# Refining an Antibody Interface on a DinB-like Protein

The target is a DinB-like domain-containing protein from the Bacteroidota/Chlorobiota group.

Target sequence: MVERPQPAEHIPYYTKYIDLVPETDVILAMSSEIVRTAEYLRSLPQSAGEKRYAPGKWSVKEVVGHMIDTERVMGQRALFFARKTPHALPGYEPDDWVNASTFGKQSMEDLISEFENVRKGHVFMFKGFGPDVWSRKGIGSGNPFTVRALAFIIVGHERHHVAILKERYA

Starting antibody Fv, with each chain numbered sequentially from its first residue: VH: EVQLVESGGGLVQPGGSLRLSCAASGFTISRQIIHWVRQAPGKGLEWVASINTFVELTYYADSVKGRFTISADTSKNTAYLQMNSLRAEDTAVYYCARVRYYNATDYWGQGTLVTVSS VL: DIQMTQSPSSLSASVGDRVTITCRASQSVSDWLAWYQQKPGKAPKLLIYSASSLYSGVPSRFSGSRSGTDFTLTISSLQPEDFATYYCQQALEYPFTFGQGTKVEIK

Predicted structure:
């Protein structure tokens, strides 16, 4: 019984991600999308992982790593708010996290497998929430979120970056 | 080459059971979404069931919920549709199909006929 | 459940004609609509996904479009091999419902 998030459930910045998720069943969306994304990433030639479309831009591996990092953060926020945690949660800087990472040294298959496992864990976590949990809320990086908004953001953020990979890294 | 081959159809009396198989080749059914779709003689297409083999989530049409069970055995590269408590209105050609772009289905098997008749 | 209303149920046309088939969803499905072609005794084949995206290997005379909840399949110049039944399907959410089909007959 998960509805799409209302605008008040997040700041306007996240509308661009949520708009990429027309589904009302976010469990269907997140479980289906990871299947498509993983298939796409595995179809890429082995050398594609190192590719950058311009100097100073992330490699394919770093984009995948960023999707994993963001999902872990949004999933952690969803867990805390689902458990009625009263304190605000920290933000993060994506460029700093990618720069501190080892994504470029990891294999594409390891990154794809990590992505799949993180998503599978979240599918079961969100699926296990009762109807009243989805509207629970909290503060992350100074911004309000409901559990529902976080689930939609995870999927929309994935779709956003996969579109960039298809359009610019081809 | 991607192929899906259904088998296990046949004639069965009302109340009976059948298990349909959908053998895949040219791709692995692990980490896939597979539909079963049926077509009654002279009628249109009706979605019946789906499985996401990565997370083992299953979905059913209301007309078959509680009677049919979709499953997959990735070691045999095969999806299944267990059909119990069959009714005359279940008479149809049953197709399995692979889900891809925007949940559209890009490859379909040839179908297997199930006839439920006294 | 999202109902898909397809029209016409059948039509007759000559080779070279422009053919238009429509499908209306009972509620928004965004662009998540597919078109299939089915010839007698055969399984359906995918033509269009995401309302307007041509599937690989499908001739360019096929095109799809969306206006709100109304979807259109167009065959710009009908060929003899296009004699078939055409189905739309909404693919946004369970249950994944089909239109009732449009039979295209060559005069």
């Amino acid at each position: 019984m998960v509805e799409r998030p209302q605008p008040a459930e997040h700041i306007p910045y996240y509308t661009k991600y949520i708009d990429l998720v027309p589904e009302t069943d976010v469990i269907l969306a997140m479980s289906s999308e990871i299947v498509r994304t993983a298939e796409y990433l595995r179809s890429l030639p082995q050398s594609a992982g190192e590719k950058r479309y311009a100097p100073g831009k992330w490699s394919v591996k770093e984009v995948v790593g960023h999707m994993i990092d963001t999902e872990r953060v949004m999933g952690q926020r969803a867990l805390f708010f689902a458990r009625k945690t009263p304190h605000a949660l920290p933000g993060y800087e994506p460029d700093d996290w990618v720069n501190a990472s080892t994504f470029g040294k990891q294999s594409m298959e390891d990154l794809i497998s990590e992505f799949e496992n993180v998503r599978k864990g979240h599918v079961f976590m969100f699926k296990g929430f009762g109807p009243d949990v989805w509207s629970r809320k909290g503060i992350g990086s100074g911004n309000p979120f409901t559990v529902r908004a976080l689930a939609f953001i995870i999927v929309g953020h994935e779709r956003h970056h996969v579109a960039i990979l298809k359009e610019r890294y081809a | 080459e991607v192929q899906l081959v259904e088998s296990g159809g046949g004639l069965v009396q009302p109340g009976g059971s059948l298990r349909l198989s959908c053998a895949a080749s040219g791709f692995t059914i692990s980490r896939q979404i597979i539909h079963w779709v049926r077509q009654a003689p002279g009628k249109g297409l009706e979605w019946v069931a789906s499985i996401n083999t990565f997370v083992e989530l299953t979905y059913y049409a209301d007309s078959v919920k509680g009677r049919f069970t979709i499953s997959a055995d990735t070691s045999k590269n095969t999806a299944y549709l267990q059909m119990n408590s069959l009714r005359a209105e279940d008479t149809a050609v049953y197709y399995c199909a692979r889900v891809r772009y925007y949940n559209a289905t890009d490859y379909w098997g040839q179908g297997t006929l199930v006839t439920v008749s006294s | 459940d999202i109902q898909m209303t397809q029209s016409p149920s059948s039509l007759s046309a000559s080779v070279g004609d422009r053919v238009t088939i429509t499908c209306r969803a009972s509620q928004s499905v965004s662009d998540w609509l597919a078109w299939y072609q089915q010839k007698p005794g055969k399984a359906p084949k995918l033509l269009i996904y995401s309302a307007s995206s041509l599937y690989s290997g499908v001739p360019s005379r096929f095109s799809g479009s969306r206006s709100g909840t109304d979807f259109t399949l167009t065959i710009s110049s009908l060929q003899p091999e296009d004699f078939a039944t055409y189905y739309c399907q909404q693919a946004l959410e369970y249950p994944f419902t089909f239109g009732q089909g449009t039979k295209v007959e060559i005069k």

Every structure and every outcome described here was computed by a model, not measured in an experiment.

## CDR-H1 and the Neighboring Heavy-Chain Loops

The first candidate carried three heavy-chain edits: p.Arg31Lys, p.Gln32Arg and p.Tyr101His. Heavy Arg31, in CDR-H1, formed a salt bridge with the target's Glu116 and packed against it, with the like-charged target Arg42 close by. Heavy Gln32 only grazed target Val35 and Glu39, and heavy Tyr101, in CDR-H3, had no lasting contact. Per the model, the three edits together probably boosted affinity for the target, and they were carried into the working design. Lys31 kept all of Arg31's contacts, Arg32 gained a salt bridge with target Glu39, and His101 made slight contact with target Arg36. Heavy Phe54 also came to pack on target Val35. The new positive charge facing Glu39 is the likeliest reason, though the edits were not tested apart.

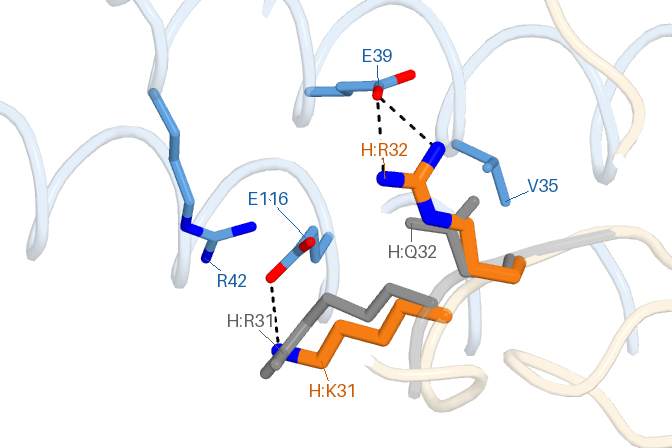
Heavy p.Arg31Lys and p.Gln32Arg near target Val35, Glu39, Arg42 and Glu116, with old side chains in gray, new ones in orange and target residues in blue. Only one of the repeated predictions is pictured each time, with dashes for its possible hydrogen bonds; the description keeps to bonds found in a majority of the models.

The next candidate combined heavy p.Ile33Val, p.Leu57Thr and p.Tyr102Lys. Heavy Ile33 packed on target Ser32, heavy Leu57 in CDR-H2 packed on target Lys127, and heavy Tyr102 lightly touched target Arg36. Bearing these substitutions, the binder was predicted to bind the target less strongly, so the working design stayed as it was. Val33 lost its steady contact, Thr57 kept only a faint one with Lys127, and Lys102 touched Arg36 no more firmly than Tyr102 had. Heavy Tyr59 did gain packing on target Leu28. Smaller side chains at 33 and 57 probably covered less of the surface.

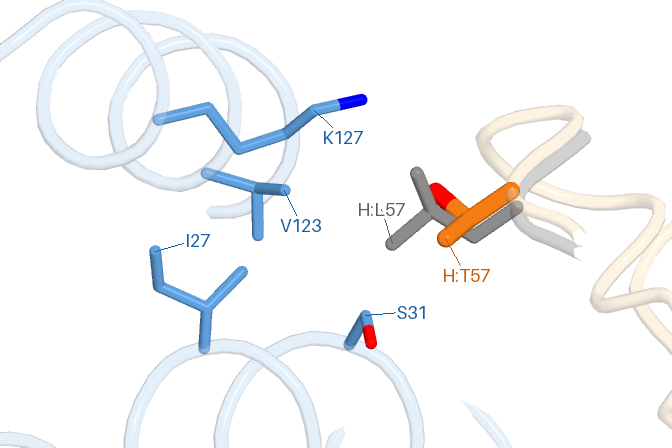
Heavy p.Leu57Thr near target Ile27, Ser31, Val123 and Lys127.

Another candidate paired heavy p.Lys31Arg with light p.Leu92Phe. Heavy Lys31 held the salt bridge with target Glu116, while light Leu92, in CDR-L3, packed on target Pro22 and Glu23. The model's annotation for the binder was that this pair made it bind the target much worse, and neither edit was kept. The variant could not be placed dependably, so there are no new contacts to compare. Arginine keeps lysine's charge and phenylalanine is still hydrophobic, so simple chemistry does not explain the size of the drop.

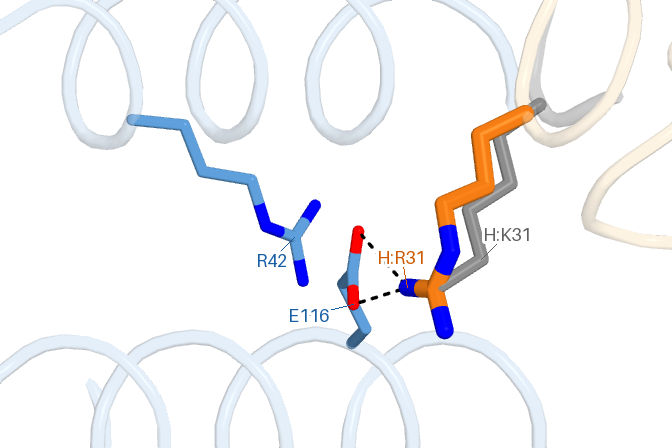
Heavy p.Lys31Arg near target Arg42 and Glu116.

Three edits came next: heavy p.Arg32Val, heavy p.Arg100Thr and light p.Ser30Tyr. Heavy Arg32 and heavy Arg100, the latter in CDR-H3, each formed a salt bridge with target Glu39, and Arg100 also packed on it. Light Ser30, in CDR-L1, packed on target Pro22. Per the model, this combination probably lowered affinity for the target, and the working design did not change. Val32 made only light contact with target Val35, and Thr100 with target Arg36, while Tyr30 still packed on Pro22. Heavy Val55 gained packing on target Ser31, but heavy Phe54 lost its packing on Val35. The likely cost was leaving Glu39 without either positive partner.

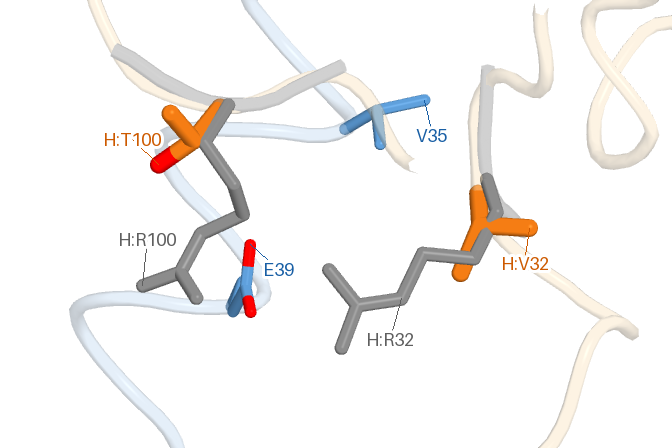
Heavy p.Arg32Val and p.Arg100Thr near target Val35 and Glu39.

A further candidate changed charge at three heavy-chain positions: p.Lys31Asp, p.Arg100His and p.His101Asp. Lys31 was bridged to target Glu116, Arg100 to target Glu39, and His101 lightly touched target Arg36. Bearing these substitutions, the binder was predicted to bind the target far less strongly, and all three were dropped. Asp31 now sat close to Glu116, like charge facing like, and His100 had only a weak contact with Arg36. Asp101 did form a salt bridge with target Lys166, and heavy Val55 packed on target Val123, but light Trp32 lost its packing on target Glu23. Repulsion between Asp31 and Glu116 probably contributed.

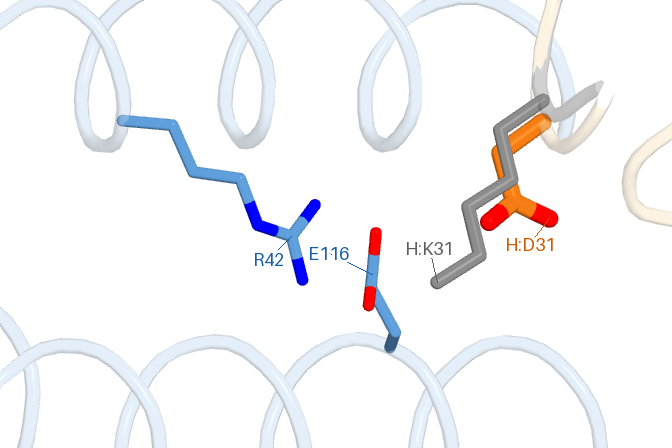
Heavy p.Lys31Asp near target Arg42 and Glu116.

## CDR-H2 and CDR-L1

This candidate joined heavy p.Leu57Trp to light p.Trp32Asp. Heavy Leu57 packed on target Lys127, and light Trp32 spread across target Pro22, Glu23, Arg36 and Arg159. The annotation for the binder was a prediction that the pair made it bind the target much worse, so the working design was retained. No trustworthy placement emerged for the new side chains. Replacing a broad aromatic ring with a small acid at light 32 would be expected to give up packing surface, but heavy 57 changed too, and the blame cannot be divided.

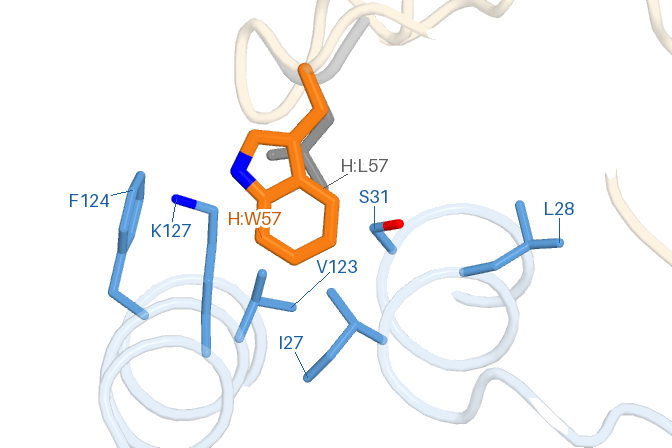
Heavy p.Leu57Trp, laid onto the earlier design's pose, near target Ile27, Leu28, Ser31, Val123, Phe124 and Lys127.

A single edit followed, heavy p.Asn52Ser. The side chain of heavy Asn52 hydrogen-bonded to the backbone of target Ser31. Per the model, this edit alone probably lowered affinity for the target by a large margin, and Asn52 stayed. The altered interface was not predicted with confidence, so the loss of that bond cannot be seen directly. Serine is also polar but shorter, and it may not reach the same partner.

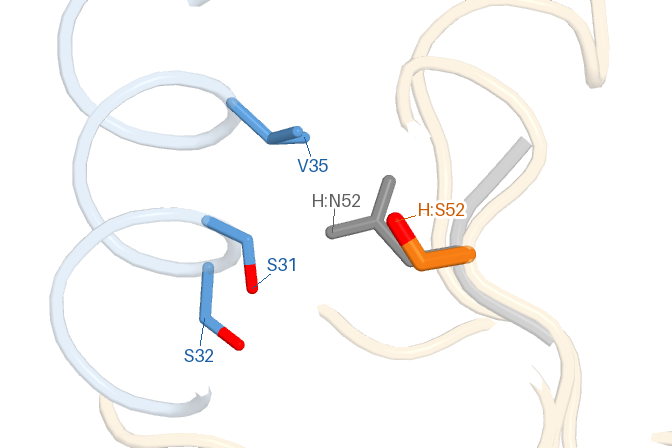
Heavy p.Asn52Ser, laid onto the earlier design's pose, near target Ser31, Ser32 and Val35.

## CDR-H1 with Its CDR-H2, CDR-H3 and CDR-L3 Neighbors

Heavy p.Arg32Gly and p.Tyr102Trp were introduced together. Arg32 held its salt bridge with target Glu39, and Tyr102 had a slight contact with target Arg36. Bearing both substitutions, the binder was predicted to bind the target far less strongly, and the working design stood. The model gave no reliable arrangement for either new residue. Glycine has no side chain with which to answer Glu39, a plausible part of the loss, though the tryptophan cannot be excluded.

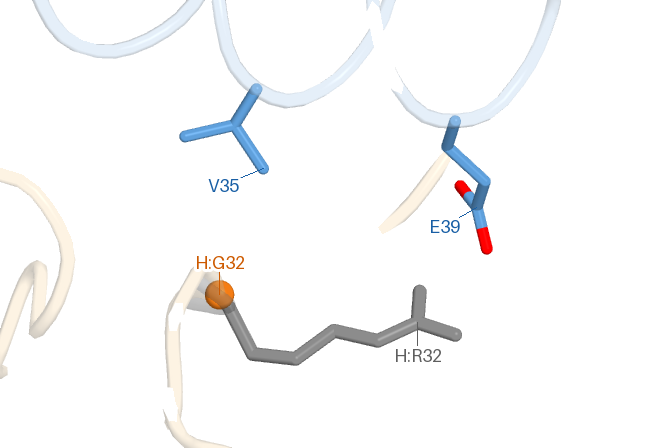
Heavy p.Arg32Gly near target Val35 and Glu39.

The next set was heavy p.Arg32Lys, heavy p.Ile33Leu and light p.Leu92Asn. Arg32 was bridged to target Glu39, Ile33 packed on target Ser32, and light Leu92 packed on target Pro22 and Glu23. The annotation for the binder, again a prediction, was that the trio made it bind the target much worse, and none was adopted. With the new pose unresolved, contacts offer no explanation. Lys32 keeps the positive charge and Leu33 stays hydrophobic; Asn92 is the sharpest change in polarity, but that does not prove it responsible.

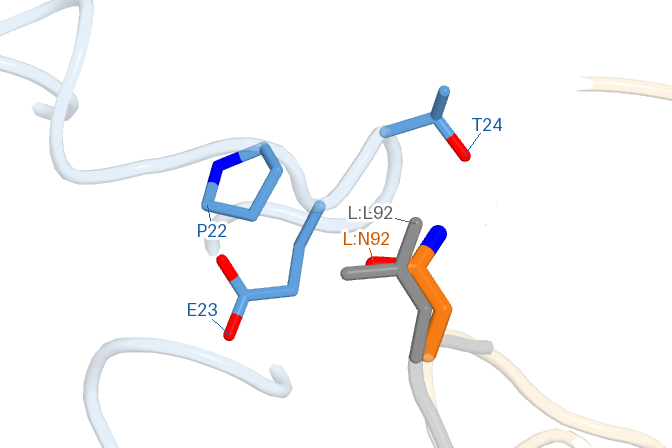
Light p.Leu92Asn near target Pro22, Glu23 and Thr24.

Two more heavy-chain edits, p.Lys31Asn and p.Phe54Lys, were then combined. Lys31 formed the salt bridge with target Glu116. Phe54 packed on target Ile34, Val35, Glu116 and Lys120, and its backbone hydrogen-bonded to Lys120. Per the model, the pair probably lowered affinity for the target greatly, and the working design was left alone. The predicted position of the variant was too uncertain to read contacts from. Lysine at 54 would bring a charge to a spot where a hydrophobic ring had packed, a likely but unisolated penalty.

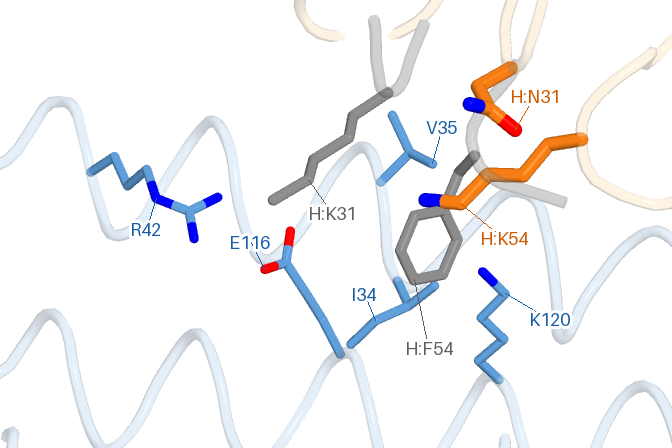
Heavy p.Lys31Asn and p.Phe54Lys near target Ile34, Val35, Arg42, Glu116 and Lys120.

## CDR-H3 and CDR-L3

Heavy p.Ser30Leu and p.Asn103Arg made up the following candidate. Ser30, in CDR-H1, had no steady target contact, while Asn103, in CDR-H3, hydrogen-bonded to target Arg36. Bearing these substitutions, the binder was predicted to bind the target more strongly, and both joined the working design. Arg103 formed a salt bridge with target Glu23, packed on Glu23 and Leu28, and hydrogen-bonded to Ser32, despite lying near the like-charged Arg159. Light Trp32 gave up its packing on Glu23 and Arg36. Leu30 still touched nothing steadily, so the opposite charges of Arg103 and Glu23 are the more likely source of the gain.

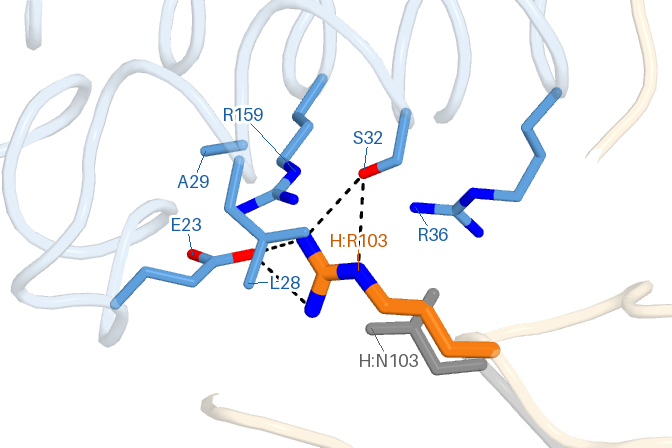
Heavy p.Asn103Arg near target Glu23, Leu28, Ala29, Ser32, Arg36 and Arg159.

Next came heavy p.Phe54Asn, heavy p.His101Gln and light p.Glu93Tyr. Phe54 kept its packing on Ile34, Val35, Glu116 and Lys120 and its backbone bond to Lys120. His101 no longer had a steady contact. Light Glu93, in CDR-L3, packed on target Thr24 and hydrogen-bonded both to that residue and to its backbone. The annotation for the binder was a predicted large weakening with all three edits, and they were discarded. The model did not settle on a pose. Polar asparagine suits the hydrophobic patch at Ile34 and Val35 poorly, which may account for some of the loss.

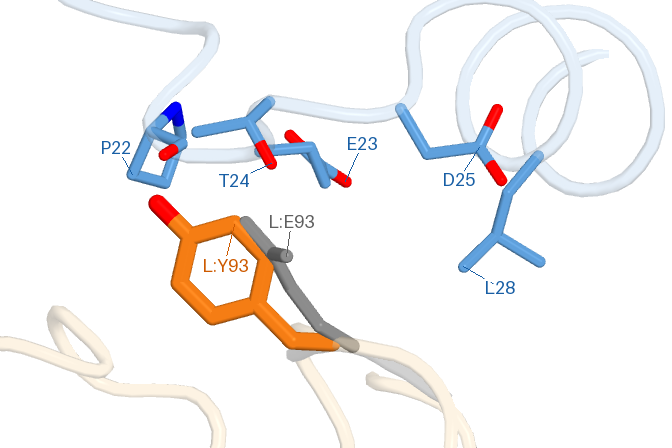
Light p.Glu93Tyr, laid onto the earlier design's pose, near target Pro22, Glu23, Thr24, Asp25 and Leu28.

Heavy p.Ile33Phe was then tried with light p.Glu93Asp. Ile33 packed on target Ser32, and light Glu93 had its packing and paired hydrogen bonds at Thr24. Per the model, the two edits probably lowered affinity for the target, and the working design held. Phe33 packed on target Leu28 instead of Ser32, while Asp93 kept one hydrogen bond to Thr24 but lost the backbone bond and the packing. Aspartate has glutamate's charge on a shorter side chain, which may explain the thinner contact.

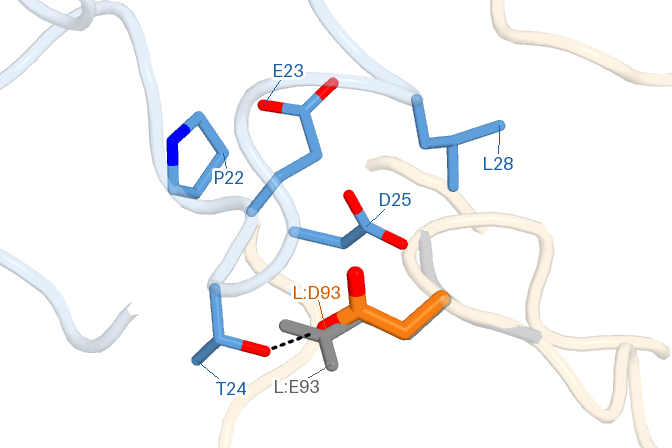
Light p.Glu93Asp near target Pro22, Glu23, Thr24, Asp25 and Leu28.

## CDR-H2 and the Surrounding Loops

One edit was made alone: heavy p.Phe54Leu. Phe54 had the same packing on Ile34, Val35, Glu116 and Lys120, plus the backbone bond to Lys120. Bearing this substitution, the binder was predicted to bind the target more strongly, and Leu54 entered the working design. Leu54 still packed on Ile34, Val35 and Glu116 but lost both contacts with Lys120. Around it, heavy Ile33 gained packing on Val35, and heavy Val55 on Ser31 and Lys120. The smaller hydrophobic side chain may have let its neighbors sit closer.

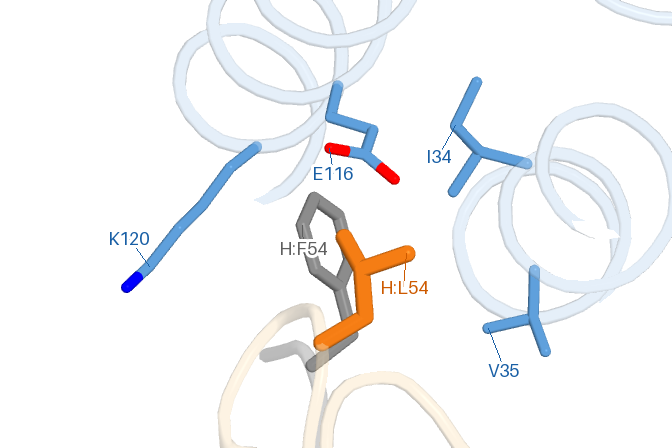
Heavy p.Phe54Leu near target Ile34, Val35, Glu116 and Lys120.

Heavy p.Tyr102Arg, heavy p.Arg103Leu and light p.Ser30Val were combined next. Tyr102 lightly touched target Arg36, Arg103 was bridged to target Glu23, and light Ser30 packed on target Pro22. The annotation for the binder, as predicted, was that the set made it bind the target much worse, and the working design was kept. Arg102 and Val30 roughly preserved the earlier contacts, but Leu103 retained only the packing on Leu28, and light Glu93 lost its packing on Thr24. The missing charge opposite Glu23 is the clearest likely cause.

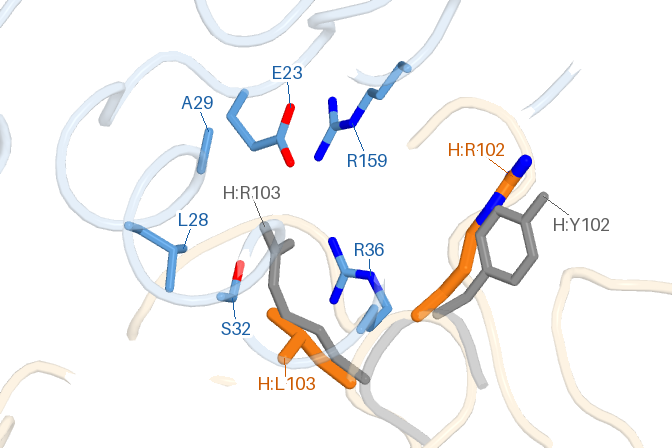
Heavy p.Tyr102Arg and p.Arg103Leu near target Glu23, Leu28, Ala29, Ser32, Arg36 and Arg159.

The following candidate held heavy p.Asn52Trp, light p.Trp32Arg and light p.Phe96Val. Asn52 still bonded to the backbone of target Ser31, light Trp32 packed on target Arg159, and light Phe96 packed on target Leu28. Per the model, the trio probably lowered affinity for the target sharply, and none was carried forward. Its binding arrangement remained unclear. Tryptophan is much bulkier than asparagine and may not fit at heavy 52, but the two light-chain edits could matter as much.

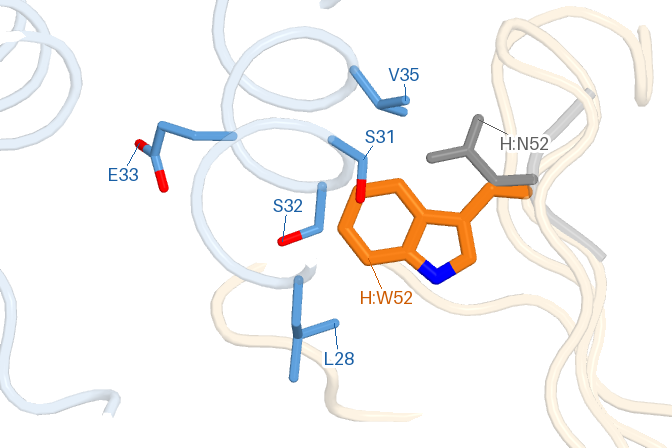
Heavy p.Asn52Trp, laid onto the earlier design's pose, near target Leu28, Ser31, Ser32, Glu33 and Val35.

Another candidate brought together heavy p.Leu54Trp, heavy p.Arg103Thr and light p.Glu93His. Leu54 packed on target Ile34, Val35 and Glu116, Arg103 was bridged to Glu23, and light Glu93 bonded to and packed on Thr24. Bearing these substitutions, the binder was predicted to bind the target far less strongly, so the working design remained. The new contacts could not be assigned reliably. Uncharged threonine cannot replace arginine's salt bridge with Glu23, a probable but not separable part of the loss.

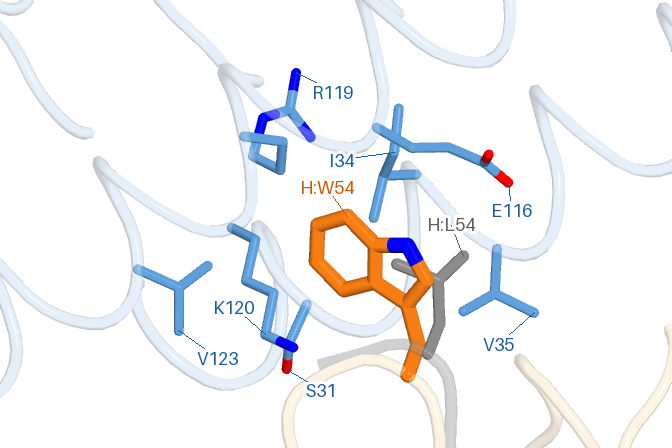
Heavy p.Leu54Trp near target Ser31, Ile34, Val35, Glu116, Arg119, Lys120 and Val123.

## The Final Design

The best design overall was the working design that took in heavy p.Phe54Leu. It also carries heavy p.Ser30Leu, p.Arg31Lys, p.Gln32Arg, p.Tyr101His and p.Asn103Arg, and it is predicted to bind far better than the start.

Final heavy and light chains: VH: EVQLVESGGGLVQPGGSLRLSCAASGFTILKRIIHWVRQAPGKGLEWVASINTLVELTYYADSVKGRFTISADTSKNTAYLQMNSLRAEDTAVYYCARVRHYRATDYWGQGTLVTVSS VL: DIQMTQSPSSLSASVGDRVTITCRASQSVSDWLAWYQQKPGKAPKLLIYSASSLYSGVPSRFSGSRSGTDFTLTISSLQPEDFATYYCQQALEYPFTFGQGTKVEIK

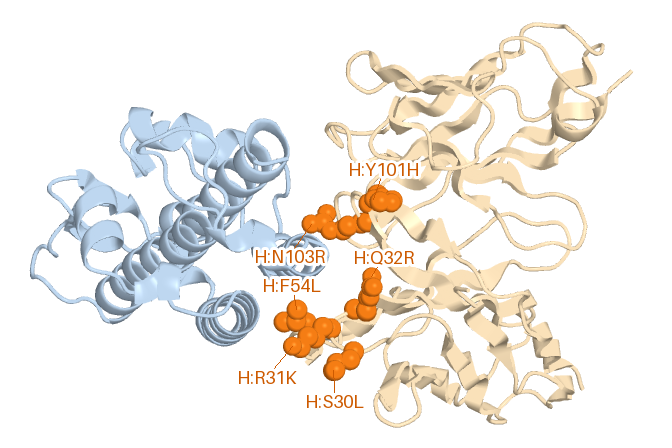
The whole final complex, with the target in pale blue, the binder in pale orange and the side chains that differ from the start as orange spheres.

## What This Target Wants from a Binder

The predictions favor positive side chains opposite the target's acids. Heavy Lys31 faces Glu116, heavy Arg32 and Arg100 share Glu39, and heavy Arg103 meets Glu23. Candidates that removed these charges all scored worse, though always with other edits present. Charge alone is not enough, since one candidate with lysine at heavy 32 also fell sharply.

Between those charges, the predictions favor hydrophobic side chains of moderate size. Leucine at heavy 54 has the firmest support, because it was tested alone against phenylalanine; lysine, asparagine and tryptophan there all appeared in much weaker candidates. Heavy Ile33 and Leu57 are best left in place on present evidence, which comes only from combinations.

Heavy Asn52 deserves particular care: even serine, tested alone, was predicted to be costly. On the light chain, Trp32, Leu92 and Glu93 cover Arg159, Pro22, Glu23 and Thr24, and no candidate that altered them improved, although none tested them singly.

The things to avoid are an acid near Glu116, the loss of arginine opposite Glu23, and polar or very bulky residues at heavy 54.